# Designing a nanobody against a putative Bacteroides alcohol dehydrogenase

The starting design is a 124-residue nanobody (VHH) with no reliably predicted position on its target, a putative alcohol dehydrogenase from Bacteroides. The target sequence may cover just one domain. All structures and binding outcomes here are computed, and none comes from an experiment.

Target sequence: MDTILLARFQSDYRANLLCSVLKNEGIESFKRNENSATVLAGLPGFEIEVYVFDKDYERAKEIYAEGFPDAAQ

Starting nanobody: QVQLVESGGGLVQAGGSLRLSCAASGRTFSIKNMGWFRQAPGKEREFVAAIKWSSGRTYYADSVKGRFTISRDNAKNTVYLQMNSLKPEDTAVYYCAADERSSLGFLDDAYDYWGQGTQVTVSS

Numbering is sequential along each chain and follows no antibody scheme. Target residues are always identified as such, and all others belong to the binder. Each variant is built on the running best and compared with it.

## K52Y+F106T

K52Y+F106T is predicted to weaken binding relative to the starting design. CDR2 trades a positive charge for an aromatic ring, while CDR3 trades a ring for a small polar side chain. Neither design settles into a dependable pose, so contacts cannot explain the difference.

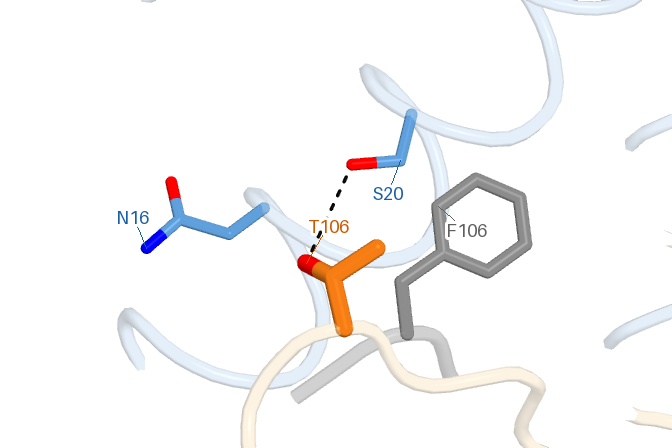
F106T with the old binder laid onto the new pose, showing the old side chain in gray, the new one in orange and target N16 and S20 in blue. Dashes in these pictures mark polar contacts in a single prediction; some don't hold up in repeat predictions, and the text doesn't count them.

## Y59L+D109Y

Y59L+D109Y scores below the starting design, which remains the running best. The pair removes an aromatic ring from CDR2 and puts one in place of an acid in CDR3. Placement on the target is still uncertain, and the loss cannot be assigned to either mutation.

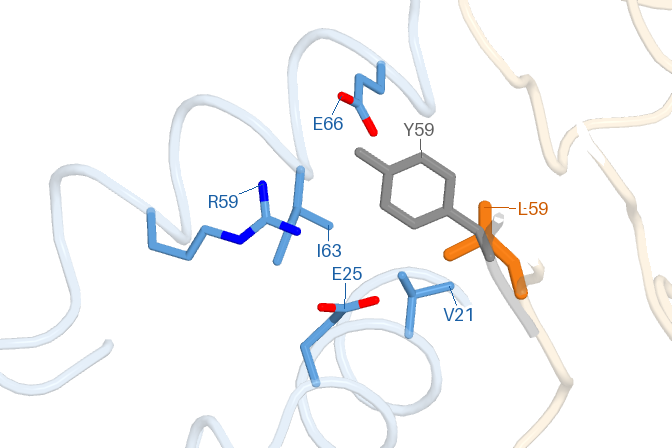
Y59L beside target V21, E25, R59, I63 and E66.

## L104V+L107T

L104V+L107T is predicted to strengthen binding and becomes the running best. With two CDR3 leucines replaced by shorter, beta-branched residues, the nanobody now has a well-defined pose. V104 rests against target E66 and hydrogen-bonds to it through its own backbone, while T107 lies against target R14 and F68. Shorter side chains may let the loop approach the target's helices more closely, though the two contributions cannot be separated.

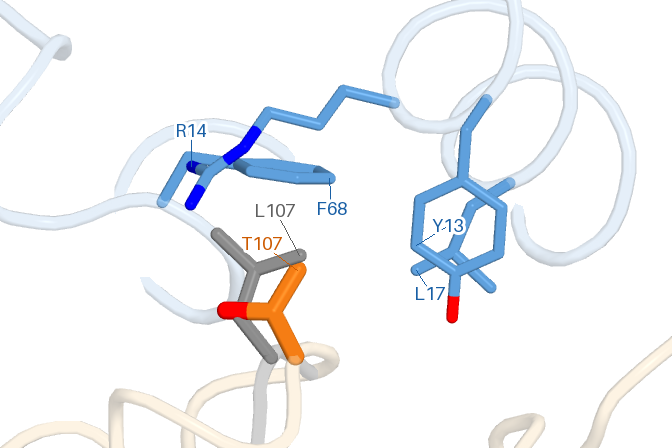
L107T with target Y13, R14, L17 and F68.

## Y59F+F106Q

Y59F+F106Q brings a large predicted loss. In the running best, Y59 in CDR2 leans on target E66. F106 in CDR3 sits in a largely hydrophobic patch formed by target L17, V21, I63, G67 and F68, with a main-chain hydrogen bond to target G67. The variant has no dependable pose. A polar glutamine probably suits this patch poorly, although removing the Y59 hydroxyl may also matter.

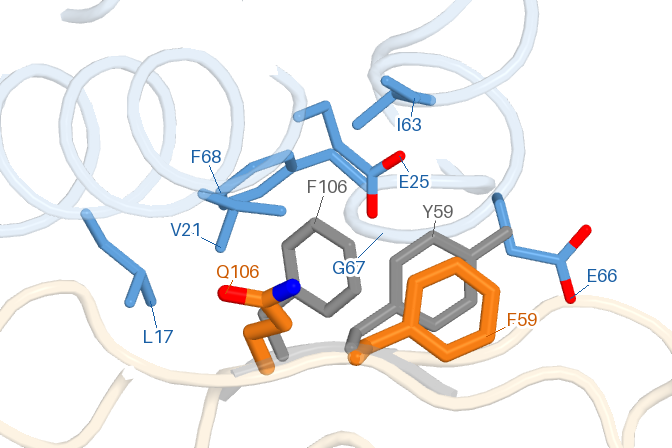
F106Q and Y59F, with the variant laid onto the earlier design's pose, among target L17, V21, E25, I63, E66, G67 and F68.

## F106V+D109E

F106V+D109E is expected to be a much weaker binder. Beforehand, F106 covers the hydrophobic patch and D109 forms a salt bridge with target R14; afterwards, the nanobody cannot be placed reliably. Both mutations keep the general chemistry but alter the reach. Valine may be too short to replace the ring, and the longer glutamate may put its charge in a less useful place.

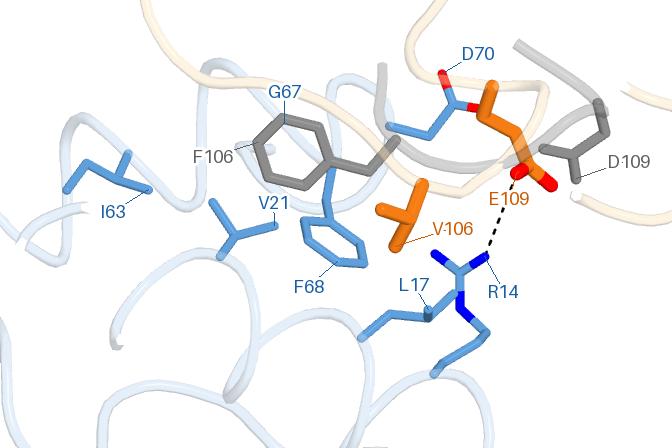
F106V and D109E with target R14, L17, V21, I63, G67, F68 and D70.

## G105A

G105A is predicted to be damaging. G105 in CDR3 makes a main-chain hydrogen bond with target E66, and adding just a methyl group leaves the pose uncertain. One possible reason is that the loop needs backbone angles here that alanine adopts less readily than glycine.

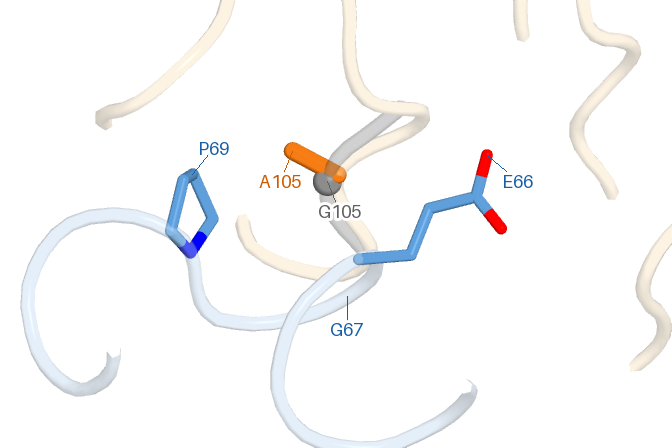
G105A next to target E66, G67 and P69.

## D109Y

On its own, D109Y scores below the running best. Tyrosine cannot form the salt bridge that D109 makes with target R14, and the variant lacks a clear pose. The cost could come from fitting a bulky ring into this part of CDR3 as much as from removing the charge.

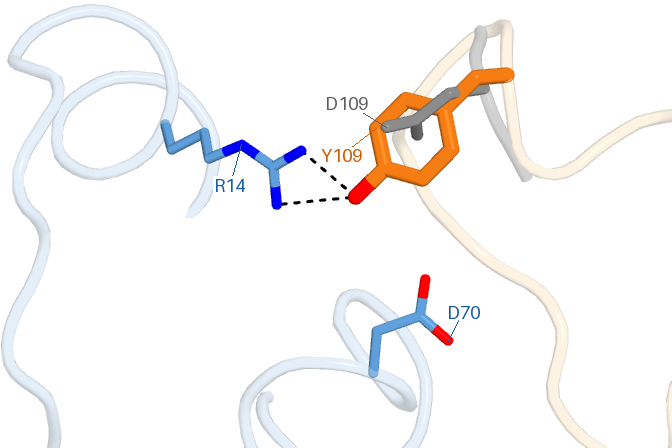
D109Y with target R14 and D70.

## R57H+S103T

R57H+S103T gives a predicted loss. In the running best, R57 in CDR2 only grazes target E25, E62 and I63, while S103 in CDR3 sits against target E66 and P69. The variant's placement is unresolved. A shorter, mostly neutral histidine may be less attracted to the nearby acids, or threonine's branch may crowd the loop.

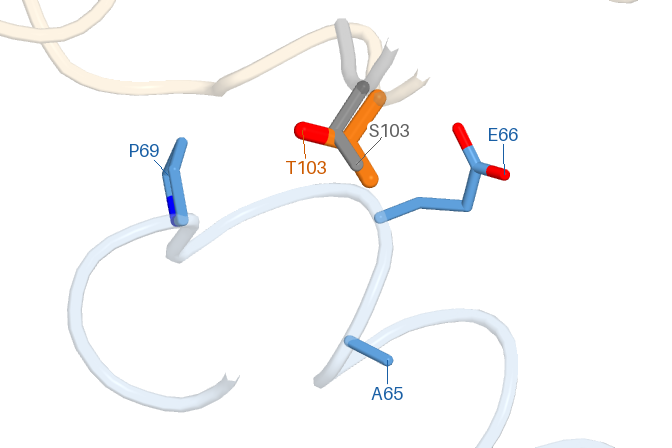
S103T near target A65, E66 and P69.

## D99N+S102K

D99N+S102K is predicted to be advantageous, and both CDR3 mutations are carried forward. The contacts do not explain the gain. Position 99 has no lasting contact before or after, K102 loses the faint contact S102 had with target E66, and V104 stops resting against that same residue. The pair makes the binder more positive, which might suit this acidic part of the target from a distance.

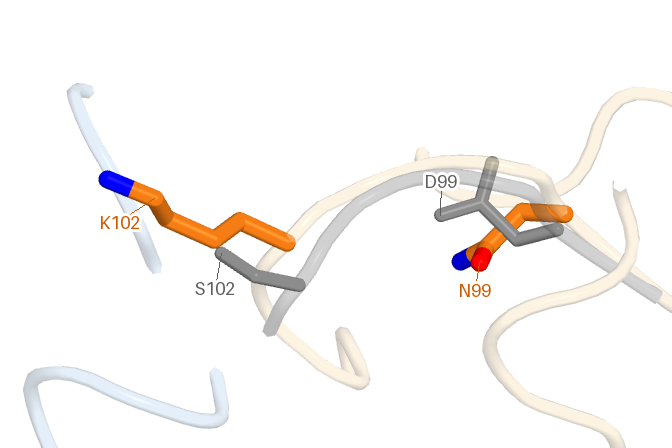
S102K and D99N, with no target residue close enough to be drawn.

## S103G

S103G is predicted to weaken binding. Serine fits against target E66 and P69, whereas glycine hardly reaches them. Elsewhere, K65 gains a hydrogen bond to the backbone of target N24 and R101 gains a salt bridge with target D70, but these do not offset the change. A side chain at 103 probably helps by filling space or limiting loop flexibility.

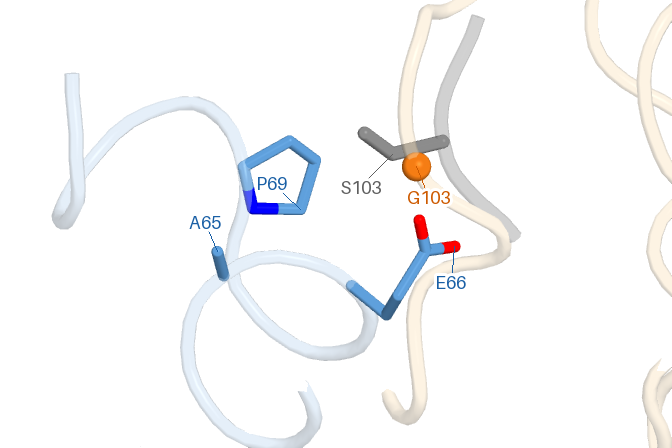
S103G alongside target A65, E66 and P69.

## F106D+T107V

F106D+T107V scores far below the running best. F106 occupies the hydrophobic patch and T107 touches target R14 before the change, and no reliable pose remains after it. Valine is close to threonine in shape, so the likelier cause is the cost of burying aspartate's charge among nonpolar residues, though the pair does not isolate it.

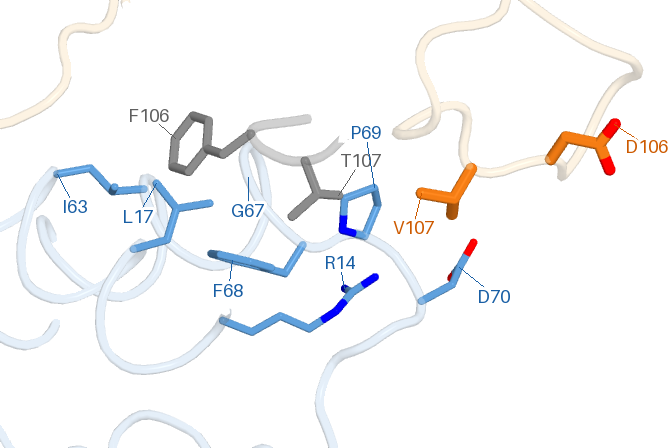
F106D and T107V, with the variant laid onto the earlier design's pose, among target R14, L17, I63, G67, F68, P69 and D70.

## S103N+F106Y

S103N+F106Y is expected to be a weaker binder. N103 keeps serine's contacts with target E66 and P69 and adds a hydrogen bond to the former. Y106 keeps phenylalanine's contacts and hydrogen-bonds to the backbone of target I63, while K65 bonds to the backbone of target N24. The contacts alone do not account for the loss. Polar groups must shed water to enter an interface, and the new bonds may not repay that cost.

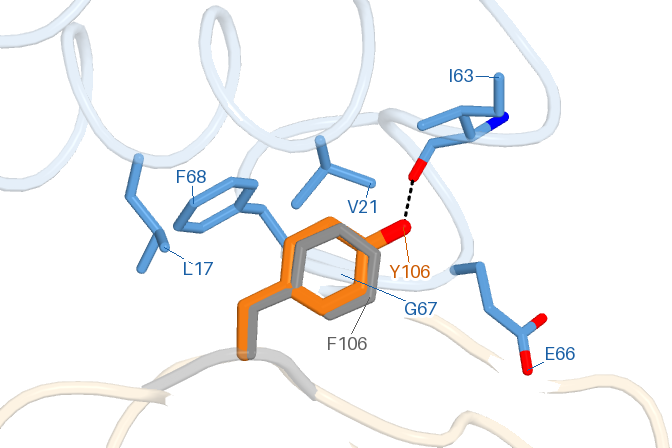
F106Y among target L17, V21, I63, E66, G67 and F68.

## S103R+G105D

A large predicted loss follows from S103R+G105D. In the running best, S103 lies against target E66 and P69, and G105 bonds to the main chain of target E66. The variant has no settled position. Aspartate may be repelled by that glutamate, or the long arginine may be hard to accommodate.

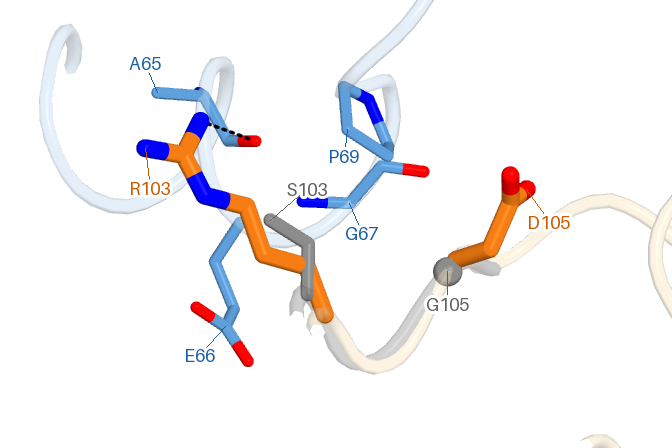
S103R and G105D with target A65, E66, G67 and P69.

## S103Y+F106H

S103Y+F106H is predicted to be severely damaging. The pose becomes uncertain, leaving no clear replacement for S103 against target E66 and P69 or for F106 in the hydrophobic patch. Histidine is aromatic but smaller and more polar than phenylalanine, so it may match the patch poorly. Tyrosine's bulk at 103 could also contribute.

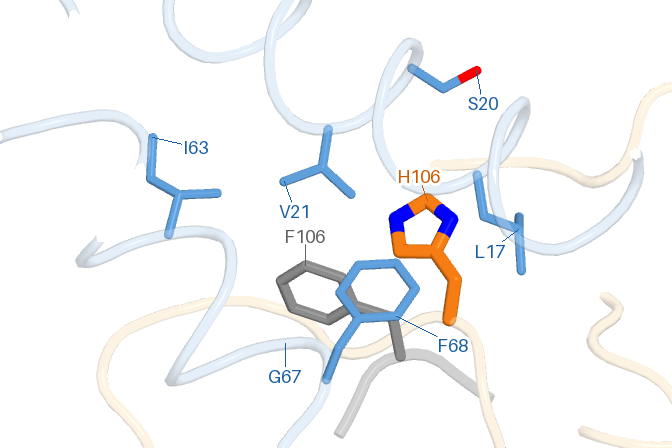
F106H with target L17, S20, V21, I63, G67 and F68.

## G105N

G105N yields a predicted gain and becomes the running best. N105 keeps the main-chain hydrogen bond with target E66 and adds contact with target P69. The gain comes even though Y60 loses its backbone hydrogen bond to target N24 and D109 loses its salt bridge with target R14.

Asparagine adopts glycine-like backbone angles more readily than alanine and lacks aspartate's charge. It may therefore preserve the loop's shape while covering more of the target.

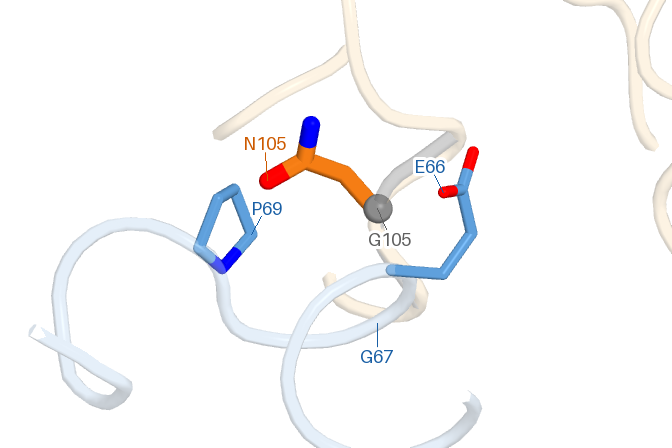
G105N beside target E66, G67 and P69.

## S103H+T107P

S103H+T107P scores above the running best and replaces it. H103 lies against target E66 and P69, as serine did. P107 keeps threonine's contacts with target R14 and F68 and also reaches target L17. In the framework, A61 gains a backbone hydrogen bond to target N24, and D62 gains a main-chain bond with target S20. Proline may stiffen the loop and extend its nonpolar face, but the credit belongs to the pair.

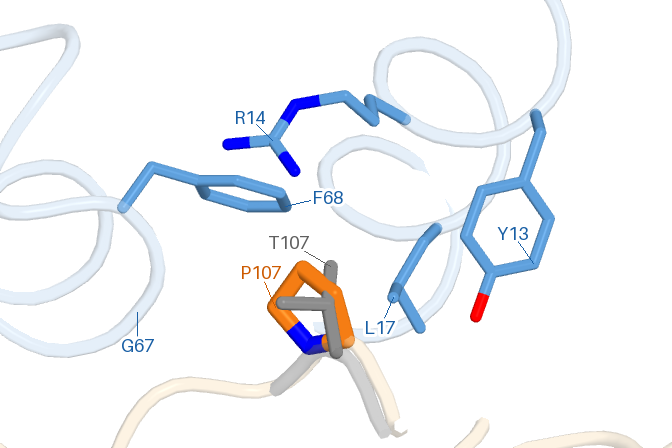
T107P with target Y13, R14, L17, G67 and F68.

## D109N

D109N is predicted to be tolerated, with essentially no change, and the running best keeps D109. By this stage the aspartate only brushes target R14, and asparagine makes no persistent contact. The charge at this CDR3 position appears to matter little in the current design.

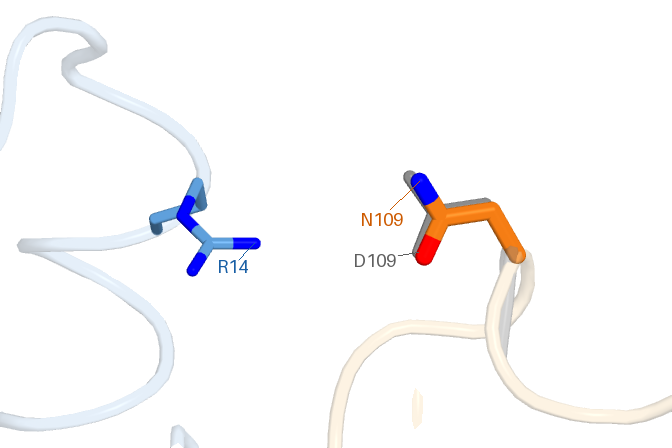
D109N near target R14.

## R57E

R57E is predicted to weaken binding greatly and is not kept. In the running best, R57 in CDR2 forms a salt bridge with target E25. With the charge reversed, the nanobody takes a different pose in which E57 makes only glancing contact with target N24. Turning an attraction into a repulsion is the likely cause.

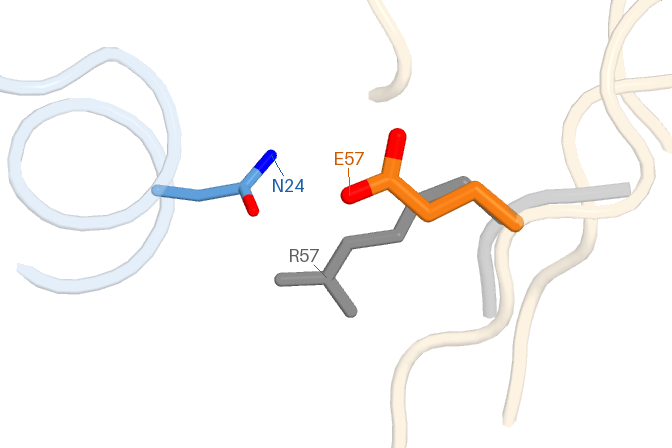
R57E, with the old binder laid onto the new pose, near target N24.

## The final design

The overall best is the variant produced by S103H+T107P. Relative to the start it carries D99N+S102K+S103H+L104V+G105N+L107P. It is expected to be a much stronger binder than the starting design, and its interface is predicted with confidence.

Final sequence: QVQLVESGGGLVQAGGSLRLSCAASGRTFSIKNMGWFRQAPGKEREFVAAIKWSSGRTYYADSVKGRFTISRDNAKNTVYLQMNSLKPEDTAVYYCAANERKHVNFPDDAYDYWGQGTQVTVSS

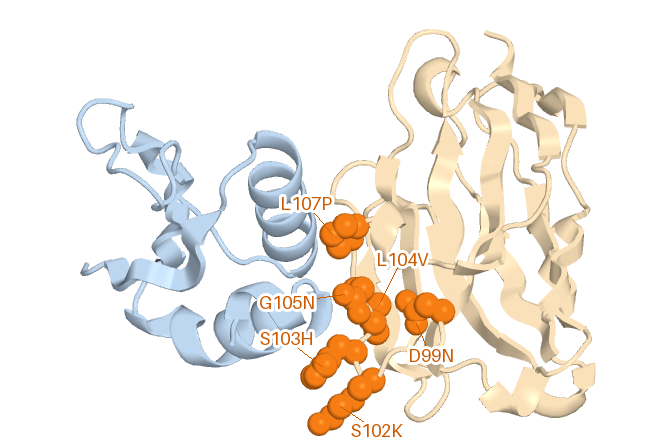
The whole final complex, with the target in pale blue, the binder in pale orange and the side chains that differ from the start as orange spheres.

## What this target wants from a binder

The predictions favor an interface built around CDR3 positions 103 to 107. At its centre is phenylalanine at 106, against target L17, V21, I63, G67 and F68. Next to it, a compact residue at 107, proline in the best design, covers target R14, L17 and F68. V104, N105 and F106 hold the loop through main-chain hydrogen bonds to target E66 and G67. Asparagine is preferred to glycine or alanine at 105, and 103 appears to need a side chain that fits against target E66 and P69, as serine and histidine do.

Around this core, the modelled interface pairs opposite charges: R57 with target E25, K52 with target E66, and framework D62 with target K23. Aromatic side chains add nonpolar contact, F47 with target L17 and V21, and Y59 with target V21 and E66. Framework A61 and K65 meet target N24. Among these supporting positions, only 57 is tested alone.

The predictions argue against an acid at 57, glycine at 103, alanine at 105 and tyrosine at 109, although the charge at 109 looks dispensable. Every variant with a smaller or more polar residue at 106 also scores lower, always in company with a second mutation. Overall, they favor a close nonpolar fit and matched charges, and extra hydrogen bonds alone do not ensure a predicted gain.